Client: What is the starting design, and how does it sit? It is a nanobody against the biotin carboxyl carrier protein of bacterial acetyl-CoA carboxylase, with each chain numbered sequentially rather than by an antibody scheme.

Target: MVGTFYSAPEPGADPYVKAGSRVAAGQVVCIIEAMKIMNEIEAEVAGLVREVCVENAQPVEFGQPLFRVDPHG

Starting binder: QVQLQESGGGLVQPGGSLRLSCAASGSISSMARMGWYRQPPGKQREWVATIFRSGYIRYADSVKGRFAISRDNAKNTVYLQMNDLKPEDTAVYYCNAEDSRGNSWGQGTQVTVSS

Predicted starting complex, target first:
């Protein structure tokens, strides 16, 4: 699915997460806007965010990695 | 880079209305999100409203039901209709546009709500 990745809840706001952030399962980490639908994306597992793989407002495709999370971090 | 210019601010009595405009130097149809922030005197800038390219809209709780954001792609302009204004709405209002390269900000327009 092709969509637009947003790292922050609003334009100009701080990102939900960045490299070094600790996340809990169920925590919102980004928004994907596709086909006029806005979806808040939640972390599936708790862990340490090692990398945010996509820049804000960039297009993304189905299966494209968005974050690298270390569950043992 | 898109340049943004706000207008429409002024002095208004409580309960009054103002319509702010944000004119862009280029096409806004390609902007991912556009929005409004405000900075009350002596306080940090705070988010007010966002409109996504898709037309999806979000508001801060403090302005829901009183403010309405809209966009006219043909005029490259975003609006903020402000109704039932309160003294707490006094601030410099800034327009913001986001694309893949970052955010552009206007210079701001002063709104003063005072009896």
């Amino acid at each position: 699915m092709v969509g637009t990745f947003y790292s922050a809840p609003e334009p100009g706001a701080d990102p939900y997460v960045k490299a070094g952030s600790r996340v809990a399962a169920g925590q919102v980490v980004c928004i994907i806007e596709a086909m006029k639908i806005m979806n808040e994306i939640e972390a599936e597992v708790a862990g340490l965010v090692r990398e945010v793989c996509v820049e804000n407002a960039q297009p993304v495709e189905f299966g494209q990695p968005l974050f690298r999370v270390d569950p043992h971090g | 880079q898109v340049q943004l210019q706000e207008s429409g601010g002024g002095l208004v009595q409580p309960g009054g209305s103002l319509r702010l405009s944000c004119a862009a130097s280029g096409s806004i149809s390609s902007m991912a999100r556009m929005g409004w922030y405000r900075q009350p005197p002596g306080k940090q800038r705070e988010w007010v409203a966002t409109i996504f390219r898709s037309g999806y809209i979000r508001y801060a709780d403090s302005v829901k039901g009183r403010f309405a954001i809209s966009r006219d792609n043909a005029k490259n302009t975003v609006y903020l209709q402000m109704n039932d204004l309160k003294p707490e709405d006094t601030a410099v209002y800034y327009c913001n546009a986001e694309d893949s390269r970052g955010n552009s900000w206007g210079q701001g327009t002063q709104v003063t709500v005072s009896s």

Consultant: Every structure and binding outcome here is computed, not measured. The binder gathers around the target loop running from A8 to A13. Binder R33, T50 and R58 meet that loop, with help from framework Y37 and W47 and from CDR3. Alongside it, CDR1 rests on target Y6, and CDR2 reaches target E33, K36 and M38. This design is our first baseline.

Client: What happens with R33→K in the binder's CDR1?

Consultant: The arginine lies against target Y6, E10 and P11 and hydrogen-bonds to the backbone of A8 and P9. The mutation is predicted to weaken binding, and the mutant has no reliable pose. Lysine keeps the charge, so the broad, flat guanidinium group of arginine probably matters too.

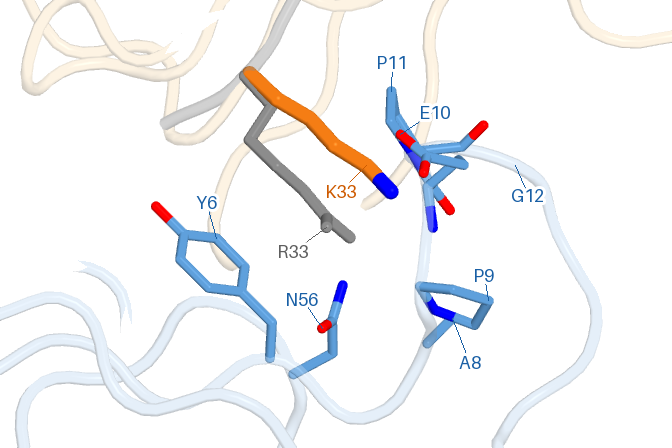
R33→K overlaid on the baseline pose near target Y6 and A8 to P11, with the old side chain gray, the new one orange and target residues blue. Here and below, any dashes link polar atoms that lie close in one sampled model; the text counts only contacts that most of the models share.

Client: And S100→R, in CDR3?

Consultant: The serine only grazes target N56, A57 and Q58. This change is predicted to be harmless, with no real gain. Arginine lies along target A57, Q58 and P59, but that extra contact apparently adds little, so the baseline stays.

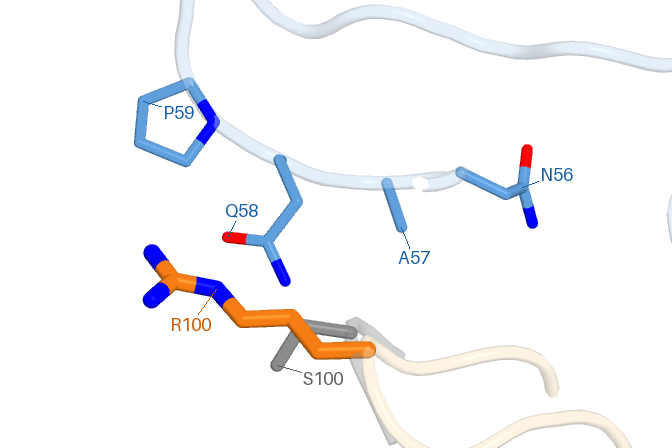
S100→R beside target N56, A57, Q58 and P59.

Client: What about shortening binder E98, with E98→D?

Consultant: This CDR3 glutamate touches target P11 and hydrogen-bonds to target N56. Binding is predicted to stay about the same, and we keep glutamate. Aspartate makes both contacts, suggesting that either length serves. Elsewhere, binder R33 gains a hydrogen bond to the target E10 backbone, while binder N103 loses one to target G12.

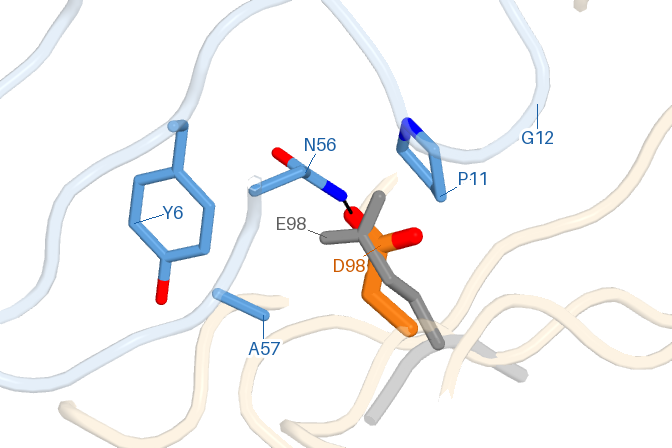
E98→D near target P11 and N56.

Client: Suppose the binder takes R33→N.

Consultant: That replaces the arginine spanning target Y6 and the A8 to P11 stretch. It is predicted to impair binding. No dependable pose emerges, but asparagine, although it can donate hydrogen bonds, is probably too short to reach the same backbone.

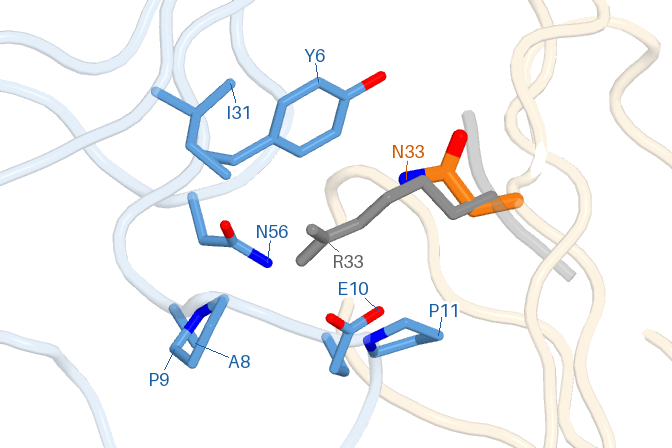
R33→N overlaid on the baseline pose, near target Y6 and A8 to P11.

Client: How does a hydrophobic residue fare there, R33→L?

Consultant: Arginine supplies both packing, on target Y6, E10 and P11, and hydrogen bonds to the loop. Leucine is predicted to be harmful, and its placement is uncertain. It might offer some packing, but its side chain cannot form those bonds.

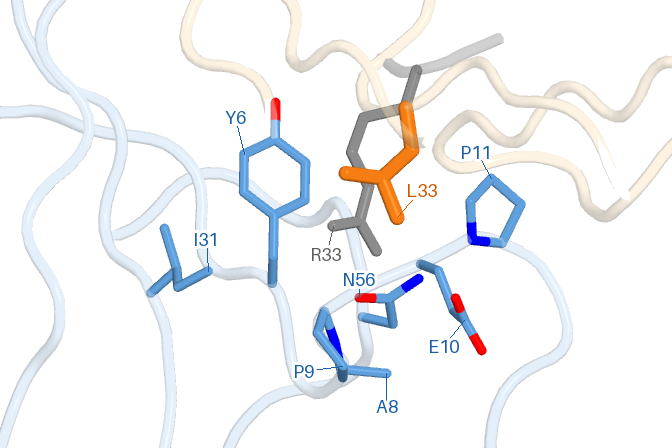
R33→L near target Y6 and A8 to P11.

Client: What of R33→S, S54→N and N96→L together?

Consultant: Binder R33 holds the target loop, S54 in CDR2 hydrogen-bonds to target E33 and touches K36, and N96 in CDR3 rests on target P11. The trio is predicted to weaken binding, with no trustworthy pose. Losing the arginine could be enough, given the single mutants, so the other two cannot be judged.

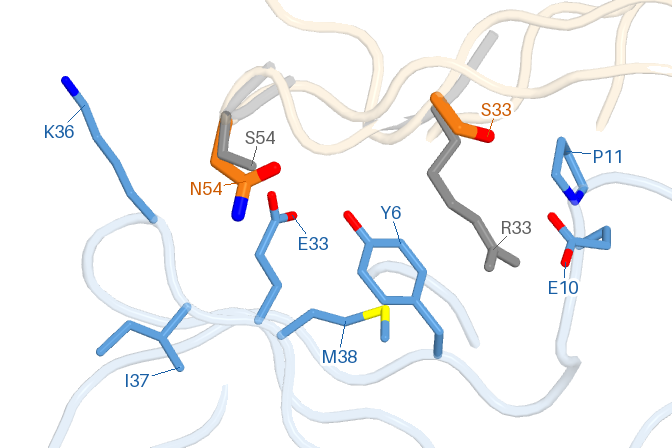
R33→S and S54→N overlaid on the baseline pose, near target Y6, E10, P11, E33 and K36.

Client: What does reversing a charge do, with R58→D?

Consultant: This CDR2 arginine forms a salt bridge with target E10 and a hydrogen bond to the target P9 backbone. The reversal is predicted to impair binding. The pose is unresolved, though replacing E10's positive partner with another acid plausibly turns attraction into repulsion.

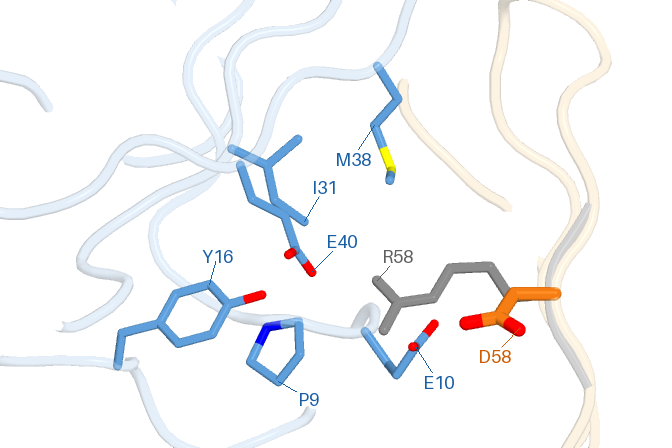
R58→D overlaid on the baseline pose, near target P9 and E10.

Client: And R53→T, also in CDR2?

Consultant: R53 only brushes target T4 and E33. Threonine is predicted to be harmless, though the mutant's pose is too uncertain to read contacts from. The arginine seems to contribute little, and the baseline stands.

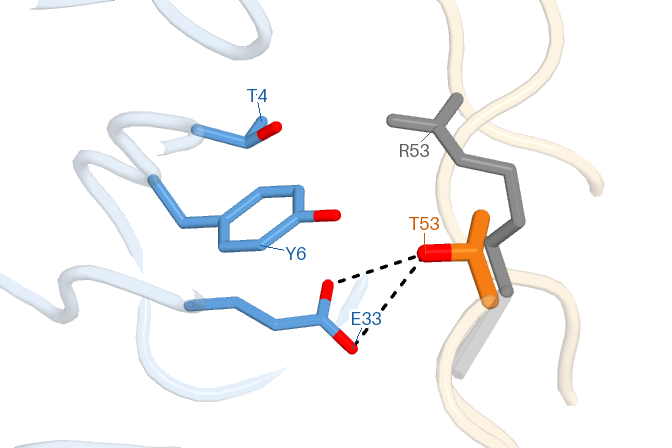
R53→T near target T4 and E33.

Client: How about combining R53→V, S54→M and S100→G?

Consultant: Binder R53 and S100 make only glancing contacts, whereas S54 bonds to target E33 through both backbone and side chain. This mutant is predicted to weaken binding and lacks a convincing pose. Losing the serine hydroxyl is one possible cause, but nothing isolates it.

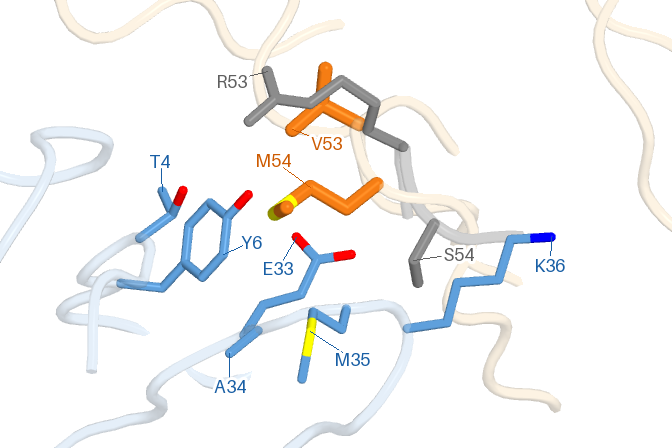
S54→M and R53→V near target T4, E33 and K36.

Client: What if binder Y56 is trimmed, Y56→A?

Consultant: Its ring, in CDR2, lies against target M38. Trimming it is predicted to be harmful. Without a firm pose, I can only infer that alanine fails to replace tyrosine's fit against the methionine.

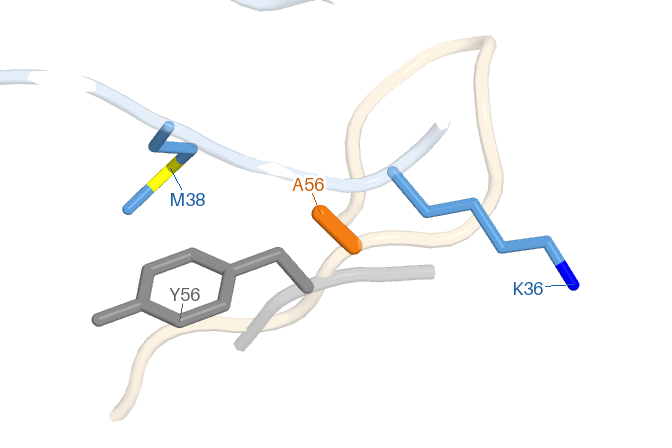
Y56→A near target K36 and M38.

Client: Take T50→I, S100→H and N103→T as a set.

Consultant: Binder T50 in CDR2 hydrogen-bonds to target E10 and touches P11. In CDR3, S100 skims target N56 to Q58, and N103 bonds to the target G12 backbone. Together the mutations are predicted to impair binding, leaving no clear pose. Isoleucine cannot keep the bond to E10, which may matter, although the other changes could share the blame.

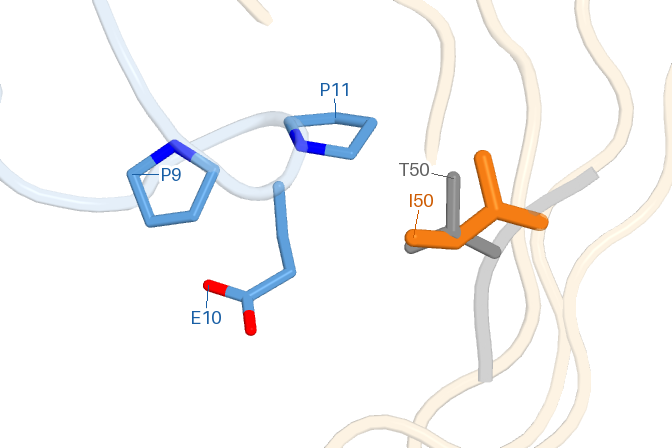
T50→I beside target P9, E10 and P11.

Client: And A32→L with F52→V and S100→R?

Consultant: Binder A32 in CDR1 touches target Y6 and bonds to it through its backbone. F52 in CDR2 covers target Y6, E33 and M38, and S100 is barely engaged. The combination is predicted to strengthen binding and becomes the baseline.

L32 now packs against target Y6 and A57, V52 retains only M38, and R100 hydrogen-bonds to the A57 backbone and, through its own backbone, to Q58. Binder E98 gains contact with target Y6, and R33 a bond to the E10 backbone. Binder S54 loses its bonds to target E33, and R58 its bond to P9. Repacking around Y6 may explain the gain. S100→R alone was neutral, but no single mutation can take the credit.

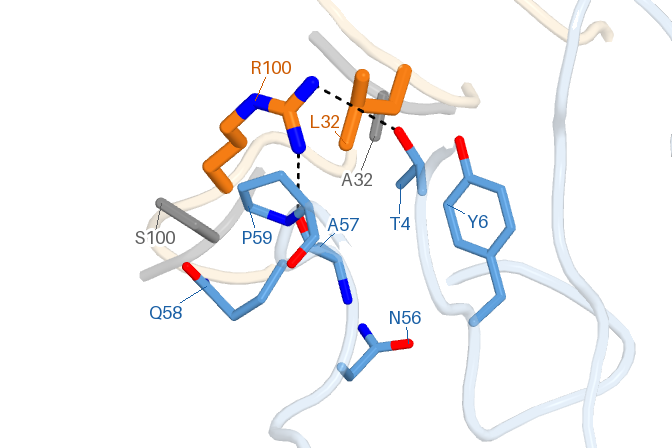
S100→R and A32→L near target Y6, A57, Q58 and P59.

Client: On that baseline, what does Y56→F do?

Consultant: The binder's tyrosine still rests on target M38, and this removes only its hydroxyl. It is predicted to weaken binding sharply, with no reliable pose. The contacts don't explain that, since the hydroxyl has no evident target partner. Taken with the alanine mutant, it suggests that the whole tyrosine matters.

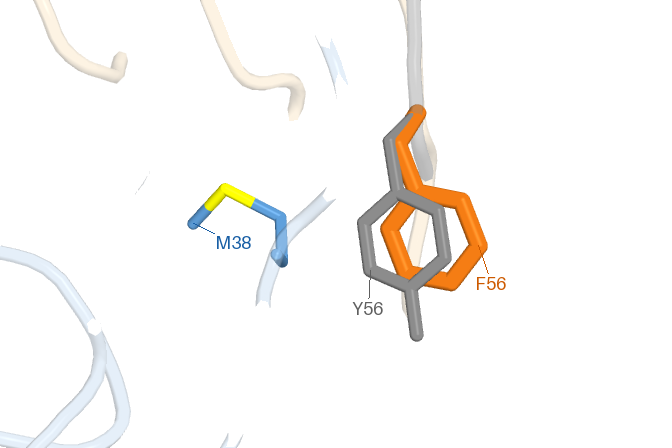
Y56→F overlaid on the baseline pose beside target M38.

Client: What about R53→H?

Consultant: In this baseline, binder R53 just skims target T4. Histidine is predicted to improve binding greatly, and we carry it forward. It packs against target E33 and hydrogen-bonds to it, while binder N96 gains a bond to the target P11 backbone. The compact ring probably presents a donor to E33 better than the long, flexible arginine does.

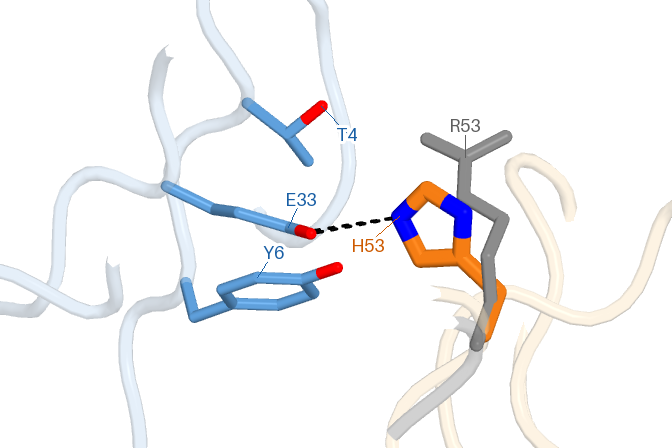
R53→H near target T4, Y6 and E33.

Client: How do L32→N, R33→A and S54→V fare together?

Consultant: Binder L32 sits on target Y6 and A57, R33 grips the A8 to P11 stretch, and S54 touches target K36. The set is predicted to be very harmful, and no credible pose remains. Removing R33 is the leading suspect, though a polar residue at binder position 32 could also spoil the packing on Y6.

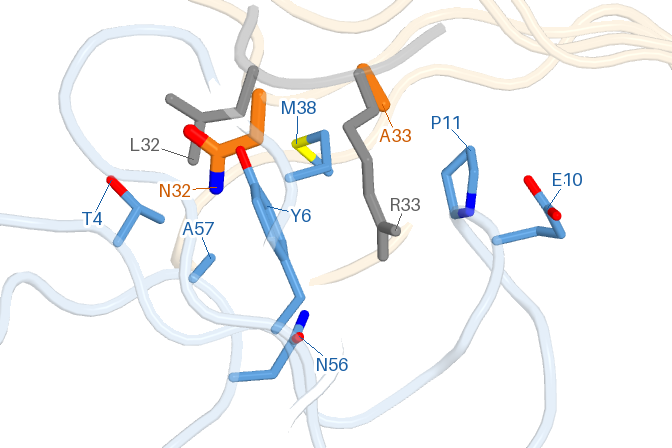
R33→A and L32→N overlaid on the baseline pose, near target Y6, E10, P11 and A57.

Client: And N96→I, in CDR3?

Consultant: The asparagine touches target P11 and now bonds to its backbone. Isoleucine is predicted to be helpful, so it joins the baseline. It keeps the packing without the bond, and a nonpolar side chain plausibly suits the proline ring better. Binder Y37 gains contact with target G12, while binder N103 and W105 lose theirs. The earlier leucine here came with the loss of R33, so it offers no fair comparison.

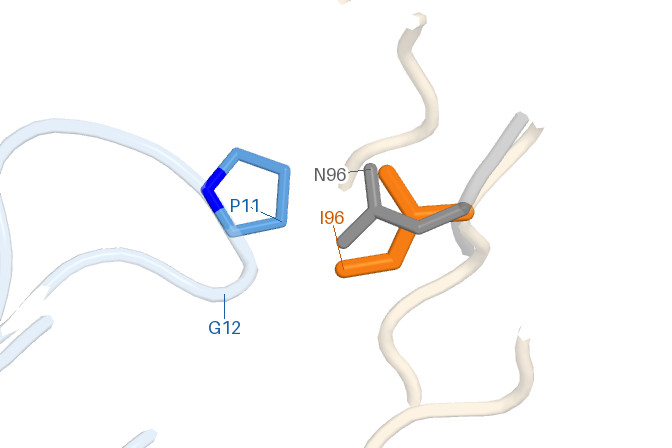
N96→I beside target P11 and G12.

Client: What happens with T50→I, V52→L and E98→G?

Consultant: Binder T50 bonds to target E10, V52 touches target M38, and E98 lies on target Y6 and P11 while bonding to N56. Binding is predicted to weaken severely, and the pose is undetermined. Two hydrogen-bonding side chains disappear at once, a plausible cause, but their separate effects are unknown.

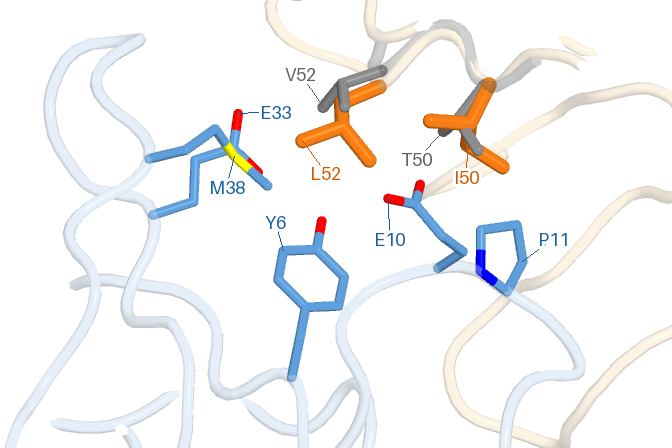
V52→L and T50→I overlaid on the baseline pose, near target Y6, E10, P11 and M38.

Client: And T50→S, R58→G and D99→E?

Consultant: Binder T50 and R58 hold target E10 by a hydrogen bond and a salt bridge, while D99 in CDR3 hardly reaches target A57. These mutations are predicted to impair binding badly. S50 still touches target P11 but no longer bonds to E10, G58 makes no lasting contact, and E99 remains peripheral. Stripping E10 of both partners is the likeliest explanation.

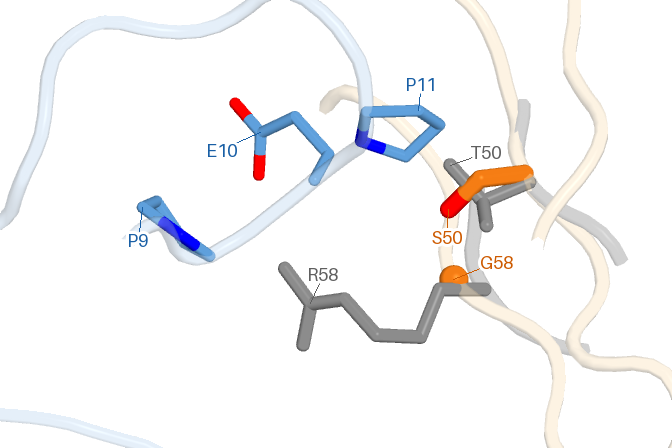
T50→S and R58→G near target P9, E10 and P11.

Client: What about an aromatic residue, R33→F?

Consultant: The binder's arginine still packs on target Y6, E10 and P11 and bonds to the A8 and P9 backbone. Phenylalanine is predicted to weaken binding drastically, with no dependable pose. A flat side chain without donors seems insufficient, just as charge alone does.

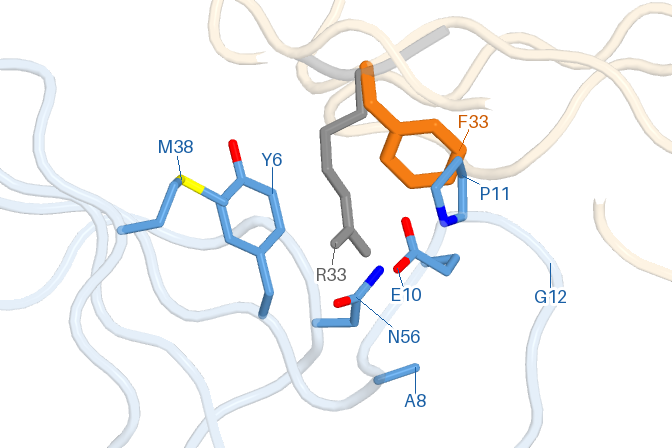
R33→F overlaid on the baseline pose, near target Y6, A8, E10 and P11.

Client: Which design comes out best overall?

Consultant: The one carrying A32→L, F52→V, R53→H, N96→I and S100→R. It is predicted to bind far more strongly than the starting design, and its modeled interface is confident.

Final binder: QVQLQESGGGLVQPGGSLRLSCAASGSISSMLRMGWYRQPPGKQREWVATIVHSGYIRYADSVKGRFAISRDNAKNTVYLQMNDLKPEDTAVYYCIAEDRRGNSWGQGTQVTVSS

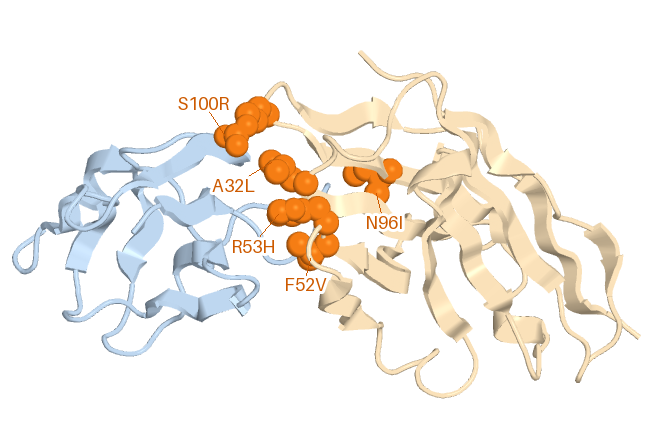
The whole final complex, with the target pale blue, the binder pale orange and side chains that differ from the start as orange spheres.

Client: So what does this target want from a binder?

Consultant: The predictions favor a firm hold on the target's A8 to A13 loop. That means arginine at binder 33 for the backbone, threonine at 50 and arginine at 58 for target E10, and nonpolar isoleucine at 96 against target P11, supported by framework Y37 and W47.

Beside the loop, they favor histidine at binder 53 for target E33, which binder S54 also bonds to in the final design, and tyrosine at 56 on target M38. Binder L32, V52 and R100 are supported only as a group. Either acid at binder 98 serves target N56 in the starting design.

They argue against replacing binder R33 or Y56, even conservatively, and against putting an acid opposite target E10 or removing its partners. Extra contact at the rim does not by itself improve predicted binding.